Designing a minibinder against an ArsR-type helix-turn-helix protein

The starting design was a 63-residue minibinder with two helices joined by a long, proline-rich loop. Its target was an HTH arsR-type domain-containing protein from Candidatus Uhrbacteria bacterium RIFCSPLOWO2_01_FULL_47_24.

Target sequence: MKELTKCLKALANERRLRILQELAKHEPLPINRVAKRIGLSLKSTSKHIQKLVECDFICRKQSSLWIWCTLNRQHPILQSLLKHFKK

Starting binder: SPMTLTPRQQREFDALADWMVRLVNAAPPPPGDPPDIDGLGDPVTRAPRARADRIFARWEAEA

This is the structural model for those sequences.
Amino acid sequence: MKELTKCLKALANERRLRILQELAKHEPLPINRVAKRIGLSLKSTSKHIQKLVECDFICRKQSSLWIWCTLNRQHPILQSLLKHFKK
Amino acid sequence: SPMTLTPRQQREFDALADWMVRLVNAAPPPPGDPPDIDGLGDPVTRAPRARADRIFARWEAEA
């Protein structure tokens, strides 16, 4: 239960919700592009993405010189959250 | 691995998610990085986080 609620609290954050919305529309995105789209530094964006990866909401993959981000669309909590996003 | 919610927990999460997404869609974020990673400096985060903390404390107490 505490591990579940820790991850659900990670979703109660405006910046992390905006990251998830940008990936829902435009995935896959490199991490620097995510930072530009949400108006945060690369350093702050990386910390937010790390929290979302630790909770299995985001998949992060290094390909060549770039770190690419996608949603884990198989995650039941993310599936529920995505229903509230608009086109 | 993903965890599943009970039907009541699912309803409570969906209500919180709907509220949070509506707040996020209604206003642009303040410019620049917030003072901390938990985002308590962001106006949109404070009220939903307070409700989330209350709901999730109840779930933990019931577990």
């Amino acid at each position: 239960m505490k591990e579940l609620t820790k991850c659900l609290k990670a979703l109660a954050n405006e910046r992390r919700l905006r990251i998830l919305q940008e990936l829902a529309k435009h995935e896959p995105l490199p991490i620097n592009r995510v930072a530009k789209r949400i108006g945060l530094s690369l350093k702050s964006t990386s910390k937010h993405i790390q929290k979302l990866v630790e909770c299995d909401f985001i998949c992060r993959k290094q390909s060549s010189l770039w770190i690419w981000c996608t949603l884990n669309r198989q995650h039941p909590i993310l599936q529920s959250l995505l229903k509230h996003f608009k086109k | 691995s993903p965890m599943t919610l009970t039907p009541r927990q699912q309803r409570e999460f969906d209500a919180l998610a709907d509220w949070m997404v509506r707040l996020v869609n209604a206003a642009p974020p303040p410019p620049g990085d917030p003072p901390d990673i938990d985002g308590l400096g962001d106006p949109v985060t404070r009220a939903p986080r307070a409700r989330a903390d209350r709901i999730f404390a109840r779930w933990e107490a019931e577990a």

The binder's first helix laid Phe13, Met20, Val21 and Val24 across a largely hydrophobic target surface that included Leu8, Leu11, Leu17, Ile77 and Phe85. Its loop ran past target Arg15, Arg18 and Ser41, and its second helix followed the target's N-terminal helix. All structures and outcomes here were computed, and none was tested by experiment. Each candidate was compared with the baseline, the best design up to that point.

1. The binder's Pro29 was changed to Asp, Asp38 to Ala and Glu60 to Ser. Pro29 had rested against target Arg18, Asp38 had made a backbone hydrogen bond to target Asn13, and Glu60 had contacted target Met1, Lys2 and Thr5. The candidate was predicted to bind worse. Asp29 formed a salt bridge with Arg18, but Ala38 and Ser60 kept little contact, and those losses may have outweighed it.

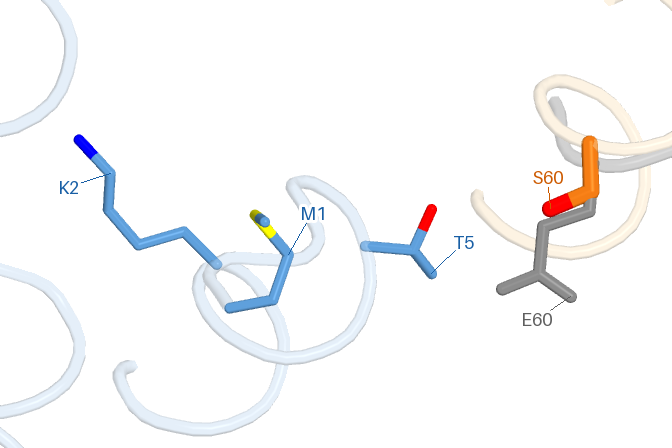
Glu60 to Ser beside target Met1, Lys2 and Thr5, with the old side chain gray, the new one orange and target residues blue. Only one of the repeated predictions is pictured each time, with dashes for its possible hydrogen bonds; the discussion ignores those that don't recur across predictions.

2. Binder Val44, which lay against target Glu14 from the second helix, became Thr. The substitution was predicted to be neutral. The similarly shaped threonine only grazed Glu14, suggesting that this contact mattered little.

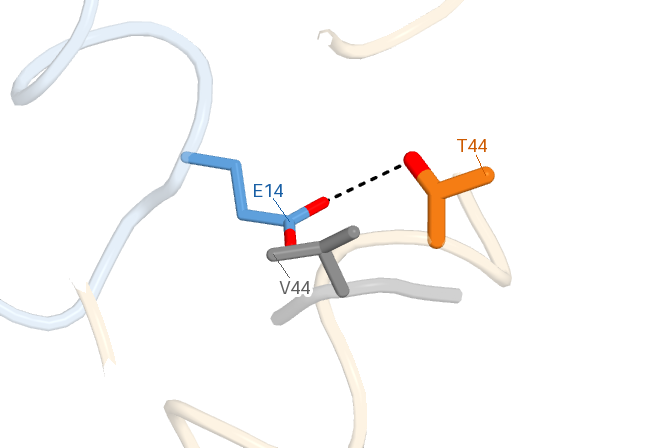
Val44 to Thr beside target Glu14.

3. This candidate changed binder Asp18 to Glu, Asp33 to Glu and Ile37 to Asp. Asp18 had skimmed target His84, Asp33 had hydrogen-bonded to target Ser41 and Ser44, and Ile37 had leaned on target Lys47, His48 and Lys51. Predicted binding stayed about the same. Glu18 reached His84 and Glu33 preserved the serine bonds, while Asp37 gave up the isoleucine's packing, which may have been dispensable.

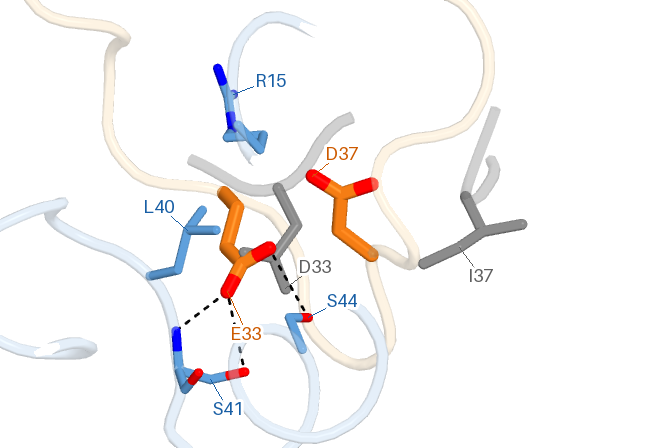
Ile37 to Asp and Asp33 to Glu near target Arg15, Ser41 and Ser44, with the old binder laid onto the new pose.

4. Binder Gln9 went to Tyr, Asp14 to Lys and Glu60 to Trp. Gln9 had brushed target Met1, Asp14 had hydrogen-bonded to target His84, and Glu60 had sat against the target's N-terminus. Together they were predicted to destabilize the complex severely. No reliable binding arrangement emerged, so contacts could not explain the result, although removing acids beside a basic target may have contributed.

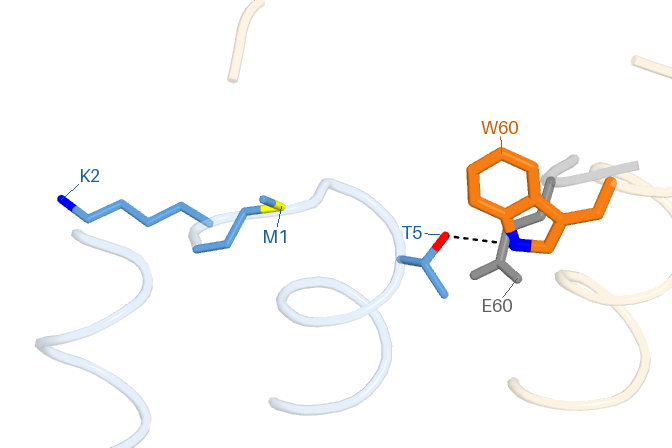
Glu60 to Trp near target Met1, Lys2 and Thr5.

5. Binder Gln9, at the fringe of the interface near target Met1, was changed alone to Ile. This candidate was predicted to bind far more weakly. Ile9 was just as peripheral, while binder Leu5 and Met20 lost hydrophobic contacts. The local contacts offered no clear explanation.

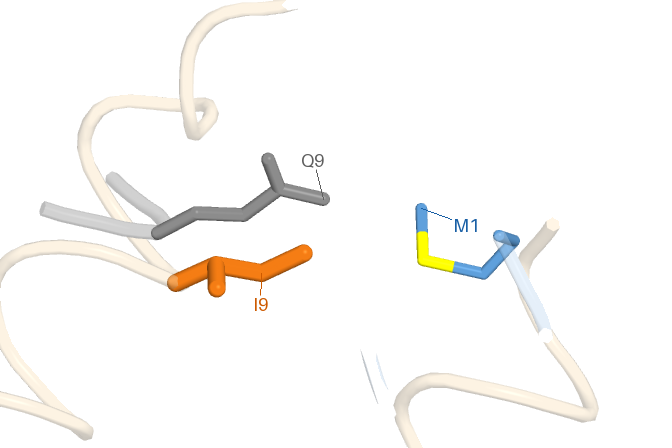
Gln9 to Ile near target Met1.

6. Binder Phe13, nestled among target Leu8, Leu11, Ile77 and Ser80, became Ile. The substitution was predicted to be strongly deleterious. Ile13 reached Leu8 and Ile77 but not Leu11 or Ser80, probably because the smaller, branched side chain could not fill the space the ring had occupied.

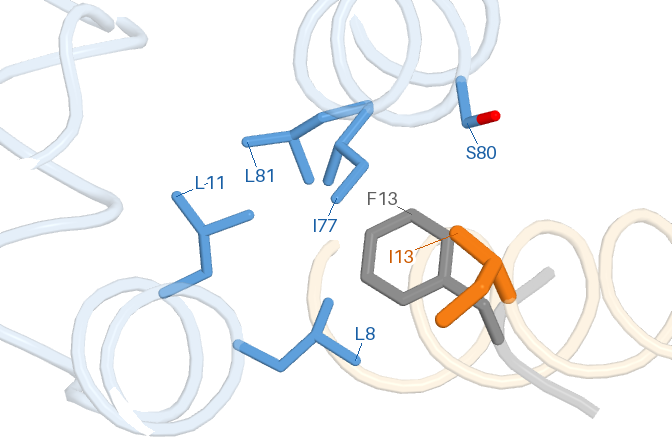
Phe13 to Ile among target Leu8, Leu11, Ile77, Ser80 and Leu81.

7. In the binder's N-terminal tail, Met3, which touched target Leu4, became Tyr. No appreciable change in binding was predicted. Tyr3 kept Leu4, reached target His75 and Pro76, and hydrogen-bonded to target Asp56. Extra contacts from a presumably flexible tail seemed to be worth little.

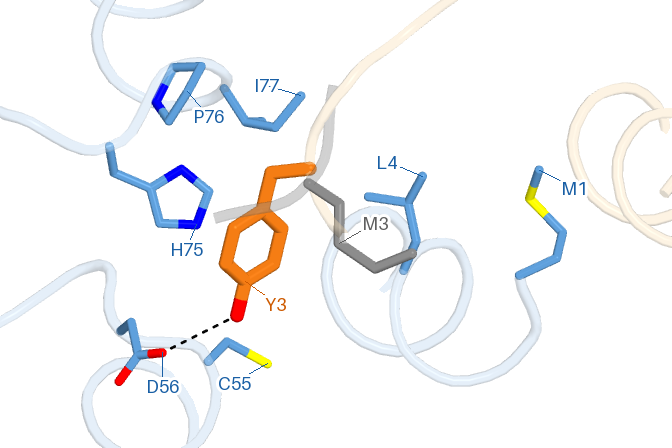
Met3 to Tyr near target Leu4, Asp56, His75 and Pro76.

8. Binder Ala52, in slight contact with target Ala12, became Glu. This was predicted to impair binding greatly. Glu52 gained no contacts, and binder Glu60 shifted from the target's first residues toward Lys9. A larger, charged side chain beside a nonpolar patch may have displaced the second helix.

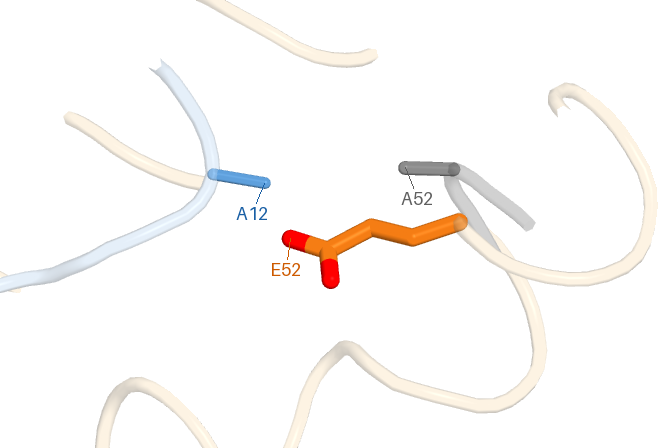
Ala52 to Glu near target Ala12.

9. Binder Asp14, the hydrogen-bond partner of target His84, was lengthened to Glu. The predicted effect was neutral. Glu14 formed a salt bridge with target Lys83 instead, apparently an even exchange.

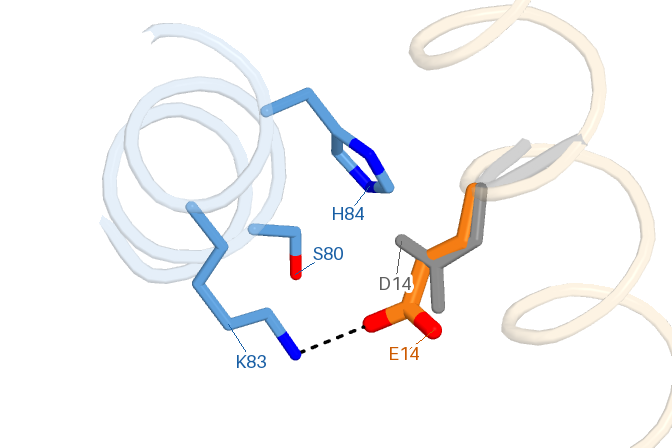
Asp14 to Glu near target Ser80, Lys83 and His84.

10. Binder Thr45 became Ser. The threonine had lain against target Asn13 and hydrogen-bonded to the backbone of target Glu14. The candidate was predicted to bind about as well as the baseline. Ser45 hydrogen-bonded to Asn13, so a hydroxyl may have sufficed without the methyl group.

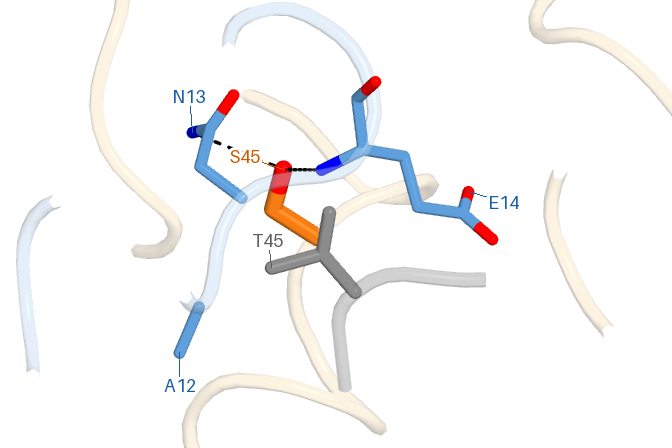
Thr45 to Ser beside target Ala12, Asn13 and Glu14.

11. The binder's Gln10 was changed to Glu, Asp14 to Pro and Glu60 to Asp. They had hydrogen-bonded to target Ser80, His84 and Thr5, respectively. The set was predicted to bind much worse. All those bonds disappeared, although Asp60 paired with target Lys9. Proline could also have distorted the first helix, but no single substitution could be blamed.

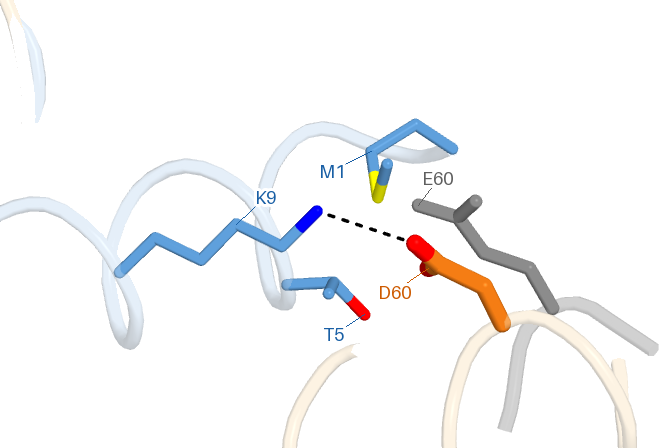
Glu60 to Asp near target Met1, Thr5 and Lys9, with the old binder laid onto the new pose.

12. Binder Pro48, in the second helix and without lasting target contact, became Ile. The substitution was predicted to improve binding, and it entered the baseline. Ile48 settled against target Ala12, as did binder Arg49. Covering this small nonpolar residue probably helped, and removing a proline may also have steadied the helix.

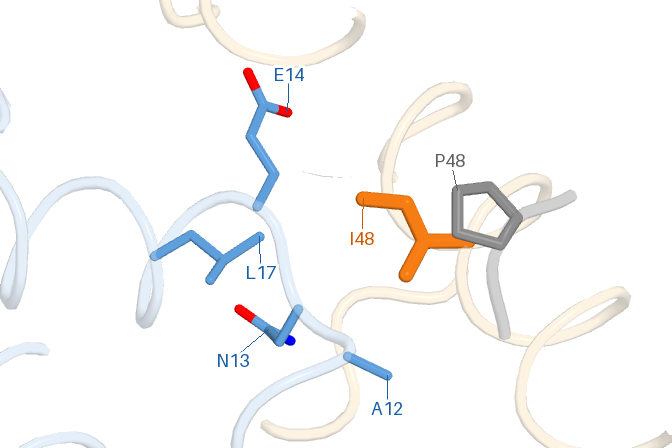
Pro48 to Ile near target Ala12, Asn13, Glu14 and Leu17.

13. Binder Pro28, a loop residue that skimmed target Glu14 and Arg18, became Glu. This was predicted to be neutral. Glu28 stayed marginal and formed no salt bridge with Arg18, so its charge apparently went unused.

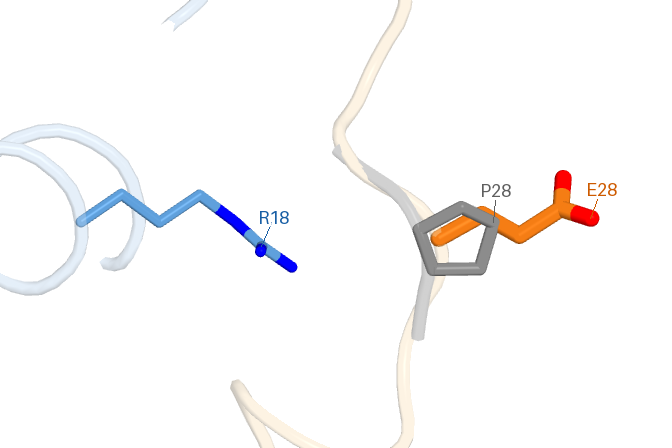
Pro28 to Glu near target Arg18.

14. Binder Met3, which in this baseline touched target Leu4 and Cys7, was shortened to Val. Predicted binding was essentially unchanged. Val3 made only glancing contacts. As with tyrosine, the side chain here seemed to matter little.

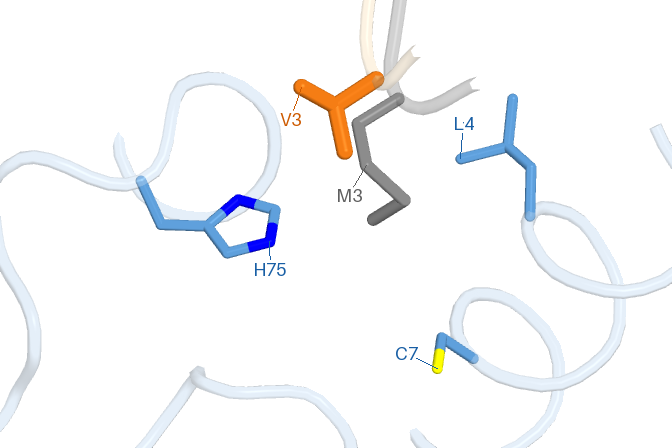
Met3 to Val near target Leu4, Cys7 and His75.

15. In the binder's loop, Pro31 went to Glu, Ile37 to Pro and Asp42 to Glu. Pro31 had lacked a consistent partner, Ile37 had lain along target Lys47, His48 and Lys51, and Asp42 had formed a salt bridge with target Arg15, close to target Glu14. The candidate was predicted to bind more tightly, and all three substitutions were carried forward. Glu31 met target Gly39, and binder Gly32 made a backbone-to-backbone hydrogen bond with that glycine. Glu42 kept the salt bridge, while Pro37 only brushed His48. The loop may have seated better, though the credit could not be divided.

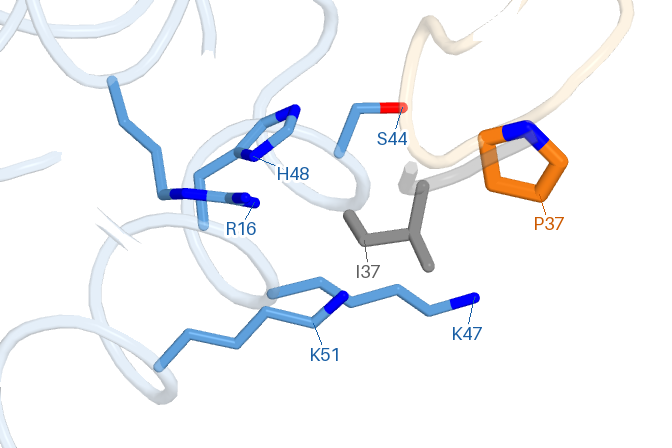
Ile37 to Pro near target Arg16, Ser44, Lys47, His48 and Lys51.

16. In the binder's second helix, Arg49 became Ile, Phe56 became Lys and Trp59 became Val. Arg49 had touched target Ala12, Phe56 had covered target Thr5, Leu8 and Lys9, and Trp59 had also met Leu8. The combination was predicted to destabilize the complex. Ile49 scarcely reached Ala12, Lys56 kept only Thr5, and Val59 contacted target Leu4. Stripping the aromatic cover from Leu8 was a plausible cause.

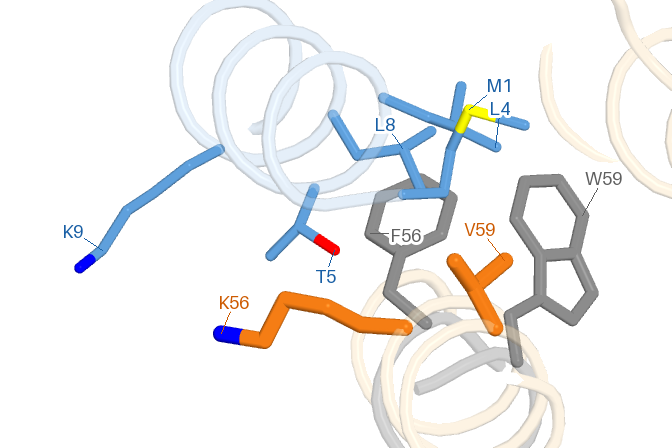
Phe56 to Lys and Trp59 to Val near target Leu4, Thr5, Leu8 and Lys9.

17. Binder Val21 was changed to Lys, Ala27 to Leu and Pro34 to Leu. Val21 had rested against target His84 and Phe85, Ala27 had made a backbone hydrogen bond to target Arg18, and Pro34 had grazed target Arg15 and Leu40. This candidate was predicted to bind more weakly. Lys21 and Leu27 retained those interactions and Leu34 remained peripheral, so the contacts explained little. A charge against Phe85 or a looser loop might have been responsible.

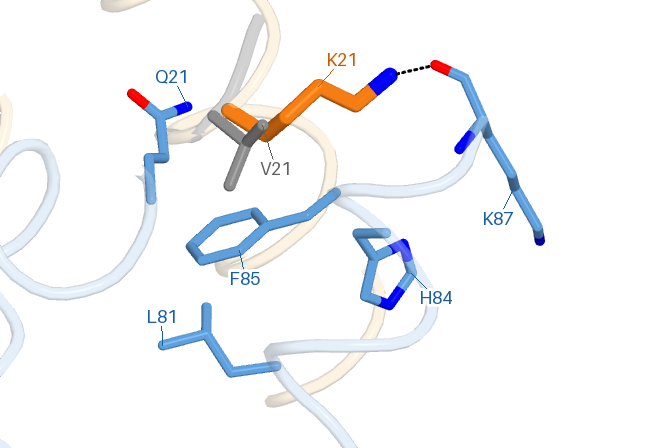
Val21 to Lys near target Gln21, His84, Phe85 and Lys87.

The best design was candidate 15, which carried Pro31 to Glu, Ile37 to Pro, Asp42 to Glu and Pro48 to Ile. It was predicted to bind far better than the starting design, with a confidently modelled interface.

Final binder: SPMTLTPRQQREFDALADWMVRLVNAAPPPEGDPPDPDGLGEPVTRAIRARADRIFARWEAEA

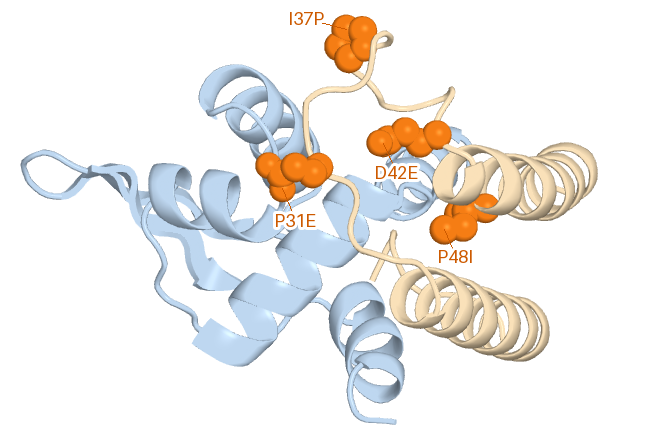
The final complex, with the target pale blue, the binder pale orange and side chains that differ from the start as orange spheres.

Overall, the predictions favored a hydrophobic core with a polar rim. The clearest preferences were for binder Phe13 against target Leu8, Leu11 and Ile77, and for a nonpolar Ile48 over target Ala12. Binder Met20, Val21 and Val24 extended the core, and grouped substitutions suggested keeping aromatics at 56 and 59 over target Leu8.

At the rim, the favored designs had acids at binder positions 33 and 42, facing target Ser41 and Arg15, and loop backbone bonds to target Arg15, Arg18 and Gly39. Either acid served at binder position 14, and either Thr or Ser at 45, while binder positions 3, 28 and 44 tolerated the changes tried. The predictions argued against Ile at binder positions 9 or 13 and Glu at 52. Less certainly, since these changes came only in groups, they disfavored replacing binder Glu60, putting Lys or Pro at 14, or putting Lys at 21.